Interface mutations in a minibinder designed against a SnoaL-like protein

The starting design is a 69-residue helical minibinder that rests its third and fourth helices, and the loop between them, against a SnoaL-like domain-containing protein from an Acidobacteriota bacterium. All structures and effects on binding described here are computed, and none has been tested experimentally.

Target: MATGETVHKEMLDAFNRRDFEAYRPLLHDDYTYTGGDGVEIVGPDAGVEVARGYATAIPDGRAEITMTCAQGDTAVCEFRVTGTHGGDLMGVAPTGKSLDLLVCNVIELRDGKVYREREYLDSLEMWVQLGVLRRPGQE

Starting design: SEFSEKMRKKAEEILEKYLKDKEMVEKFKKLFRSKDFSPYSYVHIAVKVVEAERNGYDIENPLDFFEKH

Here is the predicted structure of the unmutated complex.
Amino acid sequence: MATGETVHKEMLDAFNRRDFEAYRPLLHDDYTYTGGDGVEIVGPDAGVEVARGYATAIPDGRAEITMTCAQGDTAVCEFRVTGTHGGDLMGVAPTGKSLDLLVCNVIELRDGKVYREREYLDSLEMWVQLGVLRRPGQE
Amino acid sequence: SEFSEKMRKKAEEILEKYLKDKEMVEKFKKLFRSKDFSPYSYVHIAVKVVEAERNGYDIENPLDFFEKH
């Protein structure tokens, strides 16, 4: 049974195993991905490359689901990503700093596969963790 | 590439429209033209710099960071 909660779990489990052959068939042929910056990435192969990019950026990275719910073909998953910044991450060259980020991910299913994925995180907090930003009054 | 150029120009437009510190707009535009970021990174960086300014961060920090790294 391909529920939104199940599909989210399968995506994150595959990501955690770095098993992108298992990841790819979860994505609909008409899949798109949108991050918080509004840029749309089109196609399931490009979607795999987004996930592979995160895996490369955080080689020891792990995603742990903290909440999931679904209604109809729409599902929401909150998860925690932890790891070490060891590769390019959204334009930030590797820093070796630790990451601990909360992420909210919304998917829409079509024919039991991910048709739309929208992903949200506090990227200013990410920049602080990576040393790109310093909080006001710090140092 | 033409896609990378399109994304860089979109990032510059975001800075021009939303970043209040106009001297920093020109500095980030110079950064974008002098560094070879992946096409998706330009817009992401521009949006985050605008958000950082609005939240009271010193946006010289990310400028310095990206110039050095």
């Amino acid at each position: 049974m391909a529920t939104g909660e199940t599909v989210h779990k399968e995506m994150l489990d595959a990501f955690n195993r770095r098993d992108f052959e298992a990841y790819r068939p979860l994505l609909h042929d008409d899949y798109t991905y949108t991050g918080g910056d509004g840029v749309e990435i089109v196609g399931p192969d490009a979607g795999v490359e987004v996930a592979r990019g995160y895996a490369t950026a955080i080689p020891d990275g792990r995603a742990e689901i903290t909440m999931t719910c679904a209604q109809g073909d729409t599902a929401v998953c909150e998860f925690r990503v932890t790891g070490t910044h060891g590769g390019d991450l959204m334009g930030v060259a590797p820093t070796g700093k630790s990451l601990d980020l909360l992420v909210c991910n919304v998917i829409e299913l079509r024919d039991g596969k991910v048709y739309r994925e929208r992903e949200y995180l506090d990227s200013l907090e990410m920049w602080v963790q990576l040393g790109v930003l310093r909080r006001p009054g710090q140092e | 590439s033409e896609f990378s150029e399109k994304m860089r120009k979109k990032a510059e437009e975001i800075l021009e429209k939303y970043l209040k510190d106009k001297e920093m707009v020109e500095k980030f535009k110079k950064l974008f033209r002098s560094k070879d970021f992946s096409p998706y990174s330009y817009v992401h960086i521009a949006v985050k710099v605008v958000e950082a300014e609005r939240n009271g961060y010193d946006i010289e920090n990310p400028l310095d960071f990206f110039e050095k790294h």

Binder helix 3 runs from Tyr40, which lies against target Val39 and Ile41, past a target helix bearing Ser123, Leu124 and Trp127. The binder's loop residue Tyr57 meets target Val128 and the stretch from Leu133 to Pro136. On binder helix 4, Phe65 and Phe66 cover target Val92 and Val132. Each candidate is made from, and compared with, the best design so far, called the incumbent.

Candidate 1 carries N61D, and the predicted effect is strongly negative. Binder Asn61 only grazes target Val132 and Arg134, and the aspartate holds no steady contact. The pose shifts: binder Lys35 gains a salt bridge to target Asp88, but helix 3 loses contacts with target Ile41, Met90 and Gly91. A peripheral residue can apparently influence how the whole binder sits.

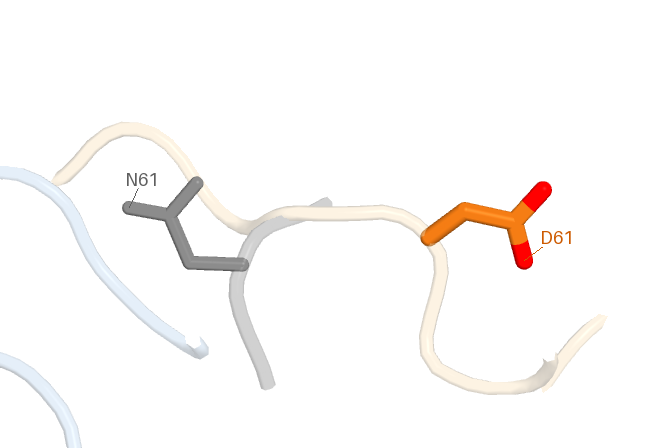
N61D, with the old binder laid onto the new pose, the old side chain gray and the new one orange; target residues, blue in close-ups, are too distant to be drawn here. These views use one predicted model apiece and draw its polar contacts as dashes; the text goes by what most predictions agree on, which may be fewer bonds.

Candidate 2, A52V, is inferior by the score. Valine retains the alanine's contact with target Leu133 and also reaches Trp127, but binder Tyr57 loses target Val128 and binder Pro62 loses target Leu133. The branched side chain may crowd a site where alanine already fits.

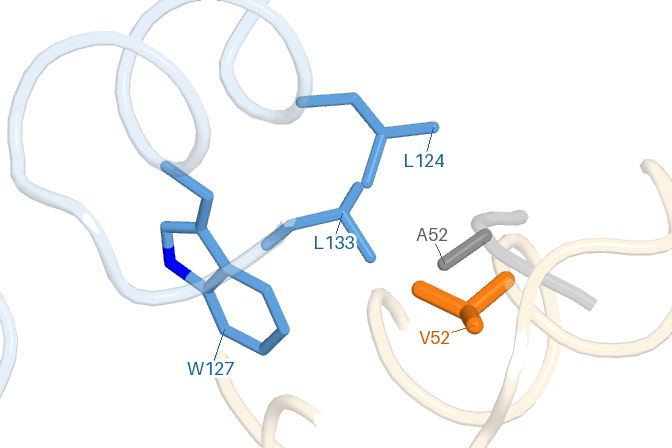
A52V with target Leu124, Trp127 and Leu133.

For candidate 3, Y40F+F65Y, the predicted effect is negative. Without its hydroxyl, binder residue 40 keeps target Ile41 but loses Val39. With an added hydroxyl, binder residue 65 keeps target Val92 and Val132 but loses Thr95 and Gly131. Both rings cover less of the target, and either could be responsible.

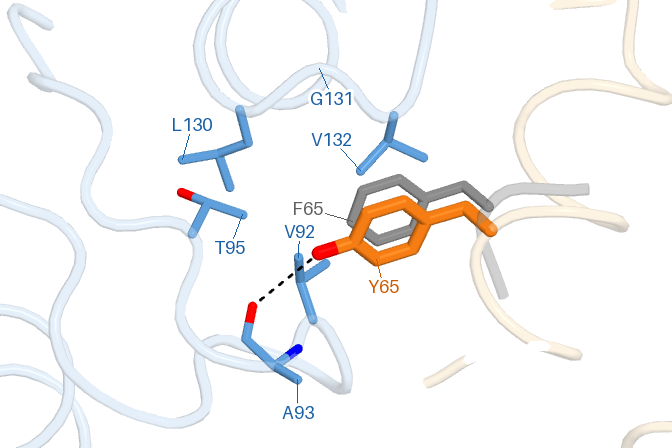
F65Y with target Val92, Thr95, Gly131 and Val132.

Candidate 4 introduces Y57V and is far inferior by the score. The tyrosine spans target Val128 and Leu133 through Pro136, whereas the valine variant cannot be placed reliably. A short side chain probably cannot replace a broad ring across this extended surface.

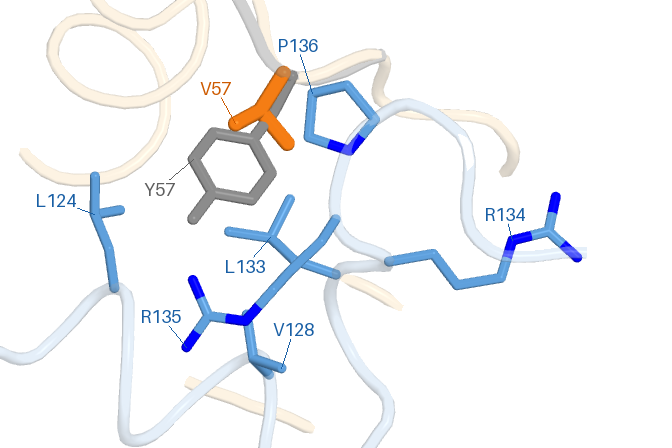
Y57V laid onto the earlier pose, with target Val128 and Leu133 through Pro136.

Candidate 5 combines Y40E+V43I+V47A, with a large negative predicted effect. Binder Glu40 gives up the tyrosine's hold on target Val39 and Ile41, binder Ile43 only skims target Val39, and binder Ala47 loses a faint contact with target Asp37. A carboxylate is plausibly a poor partner for this aliphatic patch, although its share of the loss is not isolated.

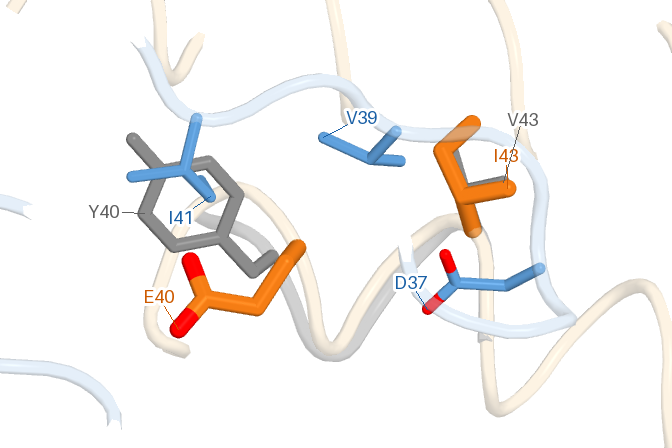
Y40E and V43I with target Asp37, Val39 and Ile41.

Candidate 6, F37N+Y57V+N61W, is markedly inferior by the score. In the incumbent, binder Phe37 and Asn61 touch the target only lightly, while Tyr57 is extensively engaged. No dependable pose emerges, as with Y57V alone, so little can be learned about the other two mutations.

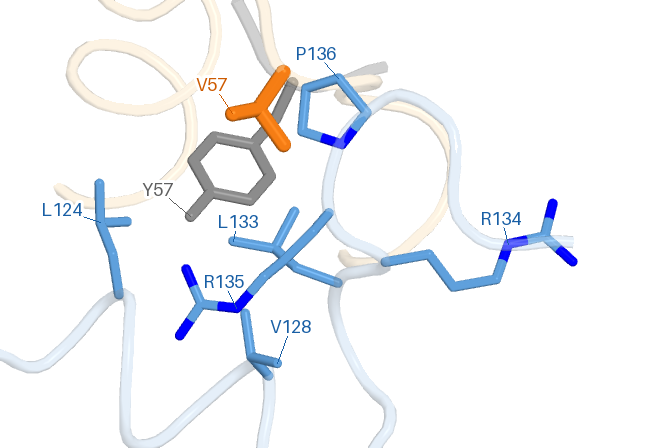
Y57V of candidate 6 laid onto the earlier pose, beside target Val128 and Leu133 through Pro136.

With E51L+G56F+Y57V, candidate 7 has a strongly negative predicted effect. Binder Glu51 originally lies against target Leu124, and binder Gly56 brushes target Pro136. The variant's placement is uncertain, suggesting that extra hydrophobic bulk at these positions does not make up for the missing tyrosine.

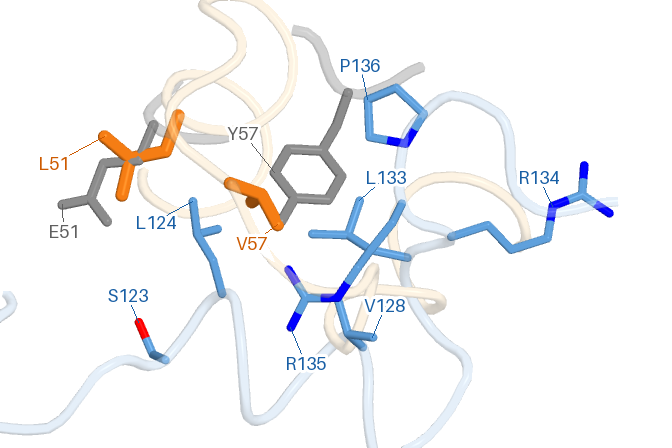
Y57V and E51L laid onto the earlier pose, with target Ser123, Leu124, Val128 and Leu133 through Pro136.

Candidate 8 carries H44F+K48I+P62A and is superior by the score. Binder Phe44 keeps the histidine's contacts with target Asp37 and Met90 and adds Met126. Binder Ile48 gives up the lysine's hydrogen bond to target Ser123 but still lies against that residue and Trp127. Binder Ala62 stays on target Trp127, loses Leu133 and forms a backbone hydrogen bond with Val132; unlike proline, alanine has an amide hydrogen to donate. Better nonpolar packing and the new bond may both contribute. All three mutations pass into the new incumbent.

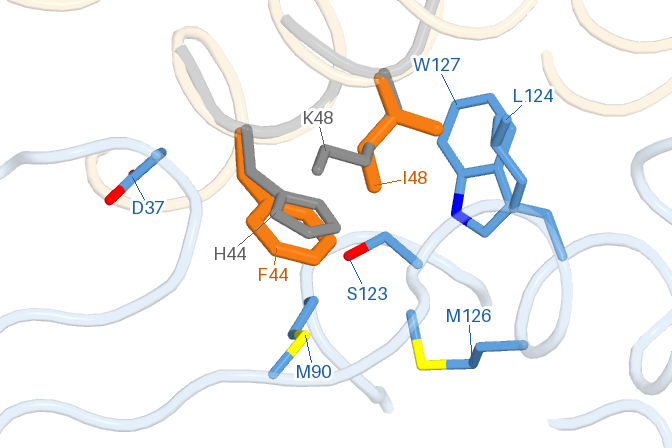
H44F and K48I with target Asp37, Met90, Ser123, Met126 and Trp127.

The predicted effect of S41V+H69I, candidate 9, is strongly negative. In the incumbent, binder Ser41 hydrogen-bonds to the backbone of target Gly91, while binder His69 hardly reaches target Ala93. Valine has no hydroxyl to make that bond, a plausible cause, but the paired mutations and the lack of a reliable pose leave the matter open.

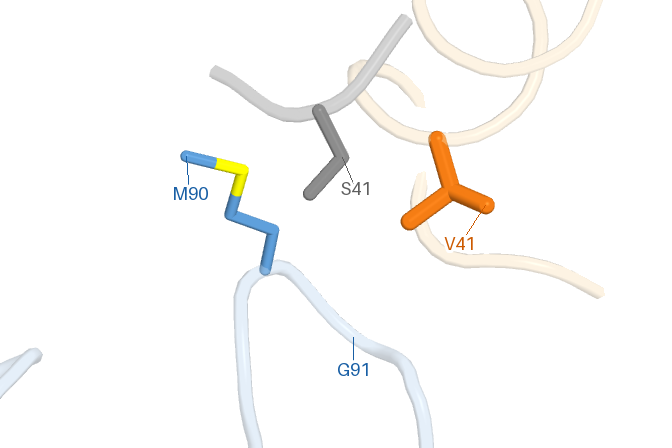
S41V with target Met90 and Gly91.

Candidate 10, V47N+I48V, has a positive predicted effect and becomes the incumbent. Binder Val48 preserves the isoleucine's contacts with target Ser123 and Trp127, and binder Asn47 touches target Asp37 more lightly than valine does. Nearby, binder Phe44 gains target Ser123 while binder Val43 loses target Asp37. These small rearrangements do not clearly explain the gain.

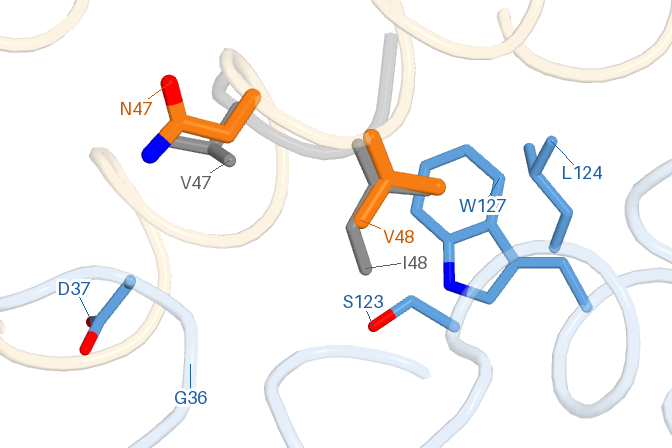
I48V and V47N with target Asp37, Ser123, Leu124 and Trp127.

Candidate 11 brings together F44Y+F65K+F66R and is far inferior by the score. Binder Tyr44 gains hydrogen bonds to target Ser123 and Trp127, but helix 4 loses its aromatic cover of target Val92 and Val132. Binder Lys65 makes only a hydrogen bond to the backbone of target Gly131, and binder Arg66 finds no lasting partner. Placing charges on this nonpolar surface probably costs more than any new bond returns.

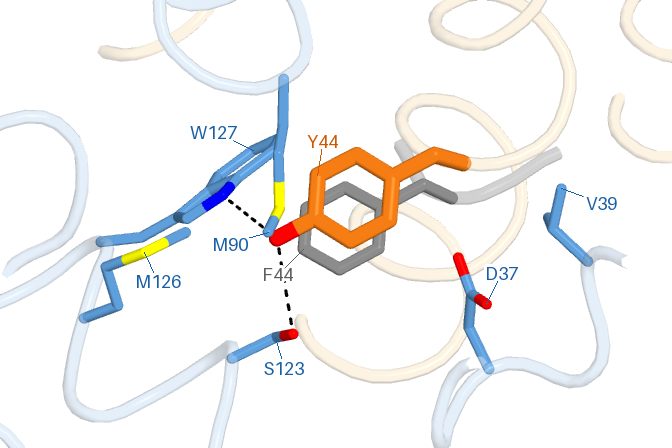
F44Y with target Asp37, Met90, Ser123, Met126 and Trp127.

For candidate 12, G56V+F65Q, the predicted effect is large and negative. Binder residue 56 remains at the edge of target Pro136, while binder Gln65 keeps only target Val132 of the phenylalanine's partners. Binder Asn61 gains hydrogen bonds to the target backbone, but binder Ser41 and Ile45 lose target Gly91 and Trp127, respectively. Removal of the ring seems the likelier cause.

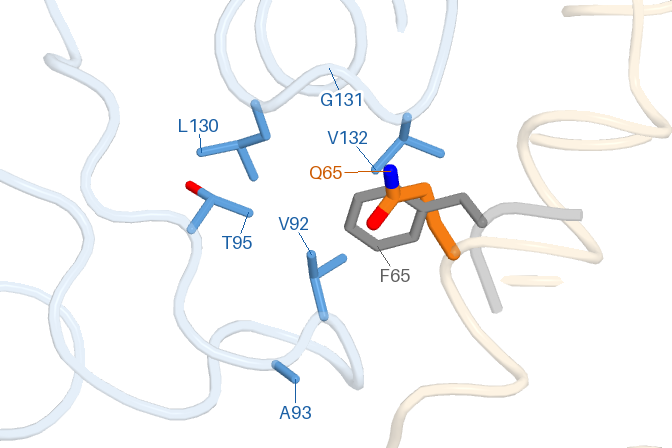
F65Q with target Val92, Thr95, Gly131 and Val132.

Candidate 13, Y40F+V48A, is inferior by the score. Binder Phe40 loses target Val39, as in candidate 3, and binder Ala48 reaches target Trp127 but no longer Ser123. Each mutation trims the interface, and their effects cannot be separated.

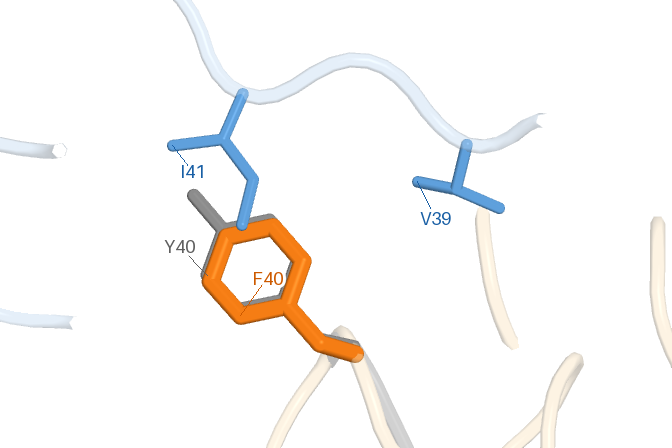
Y40F with target Val39 and Ile41.

Candidate 14 carries Y57H+F65L, and its predicted effect is strongly negative. Smaller side chains replace the binder's rings over target Leu133 through Pro136 and over target Val92 and Val132, and the complex has no trustworthy pose. This is consistent with a need for large aromatic residues at one or both sites.

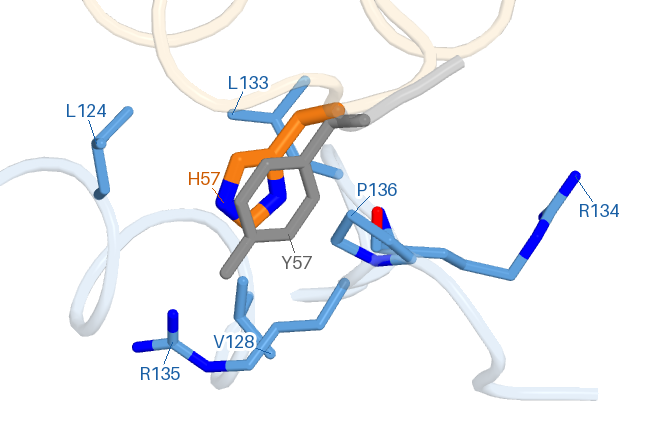
Y57H with target Leu124, Val128 and Leu133 through Pro136.

Candidate 15 introduces E51K and is superior by the score. Lysine keeps the glutamate's contact with target Leu124 and adds a salt bridge to target Asp37 and a hydrogen bond to target Ser123. Binder Val48 also comes into contact with target Asp37. Lysine appears well matched here, with a hydrocarbon stem for the leucine and a positive tip for the aspartate. E51K is carried forward.

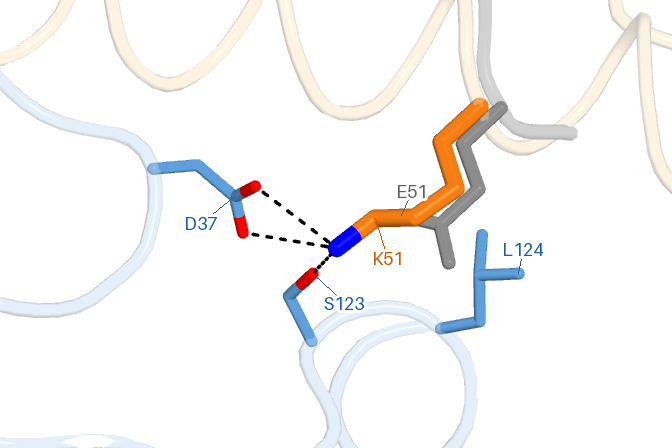
E51K with target Asp37, Ser123 and Leu124.

In candidate 16, V48K restores the starting residue, with a negative predicted effect. The lysine keeps target Ser123 and Trp127 and forms its own salt bridge to target Asp37. However, binder Phe44 trades target Met126 for Val39, and binder Met7 and Asn47 lose target Val39 and Asp37, respectively. With binder Lys51 already paired to the aspartate, another long cation may add little while disturbing its neighbours.

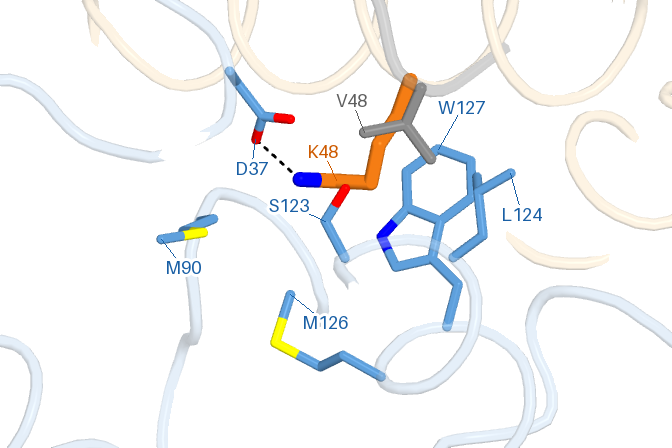
V48K with target Asp37, Ser123, Met126 and Trp127.

Candidate 17, F37D+V48I+F66L, is inferior by the score. Binder residue 37 exchanges a contact with target Gly91 for a position near the like charge of target Asp88. Binder Ile48 has the same partners as valine, while binder Leu66 keeps target Val132 but loses Val92 and Trp127. The hydrogen bond from binder Ser41 also disappears. Repulsion and reduced packing are both plausible causes.

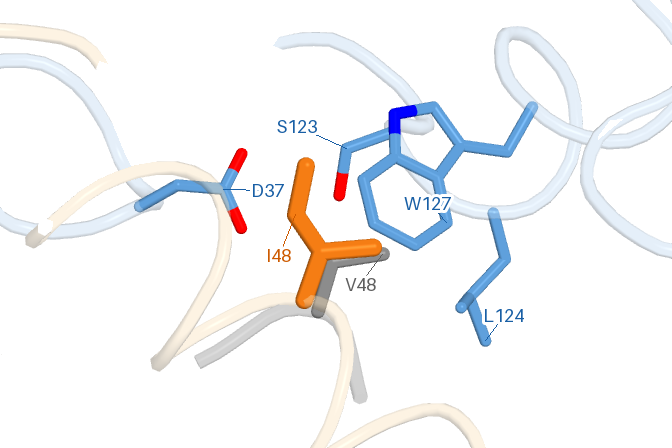
V48I with target Asp37, Ser123, Leu124 and Trp127.

The best design overall is candidate 15, which differs from the start by H44F+V47N+K48V+E51K+P62A. It is far superior to the starting design by the score, and its interface is predicted with confidence.

Final design: SEFSEKMRKKAEEILEKYLKDKEMVEKFKKLFRSKDFSPYSYVFIANVVVKAERNGYDIENALDFFEKH

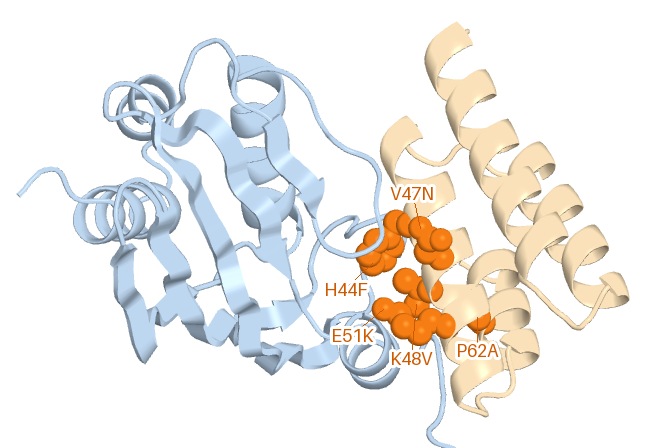
The final complex, with the target pale blue, the binder pale orange and the side chains that differ from the start as orange spheres.

Against this target, the predictions favor a binder with large aromatic side chains on the nonpolar patches. The clearest case is binder Tyr57, across target Leu133 through Pro136. Combined mutations also support binder Phe65 and Phe66 over target Val92 and Val132, and binder Tyr40 over target Val39 and Ile41. Around target Met126, Trp127 and Leu133, the favored binder has Phe44 together with compact Val48, Ala52 and Ala62. Its polar contacts are specific: binder Ser41 and Asn47 bond to the backbone of target Gly91 and Asp37, respectively, and binder Lys51 supplies a positive charge for target Asp37.

The predictions disfavor shrinking the binder's aromatic residues or replacing them with charged ones, enlarging Ala52 to valine, and adding a lysine at 48 alongside Lys51. They also argue against aspartate at binder position 61 and, less certainly, at binder position 37, close to target Asp88.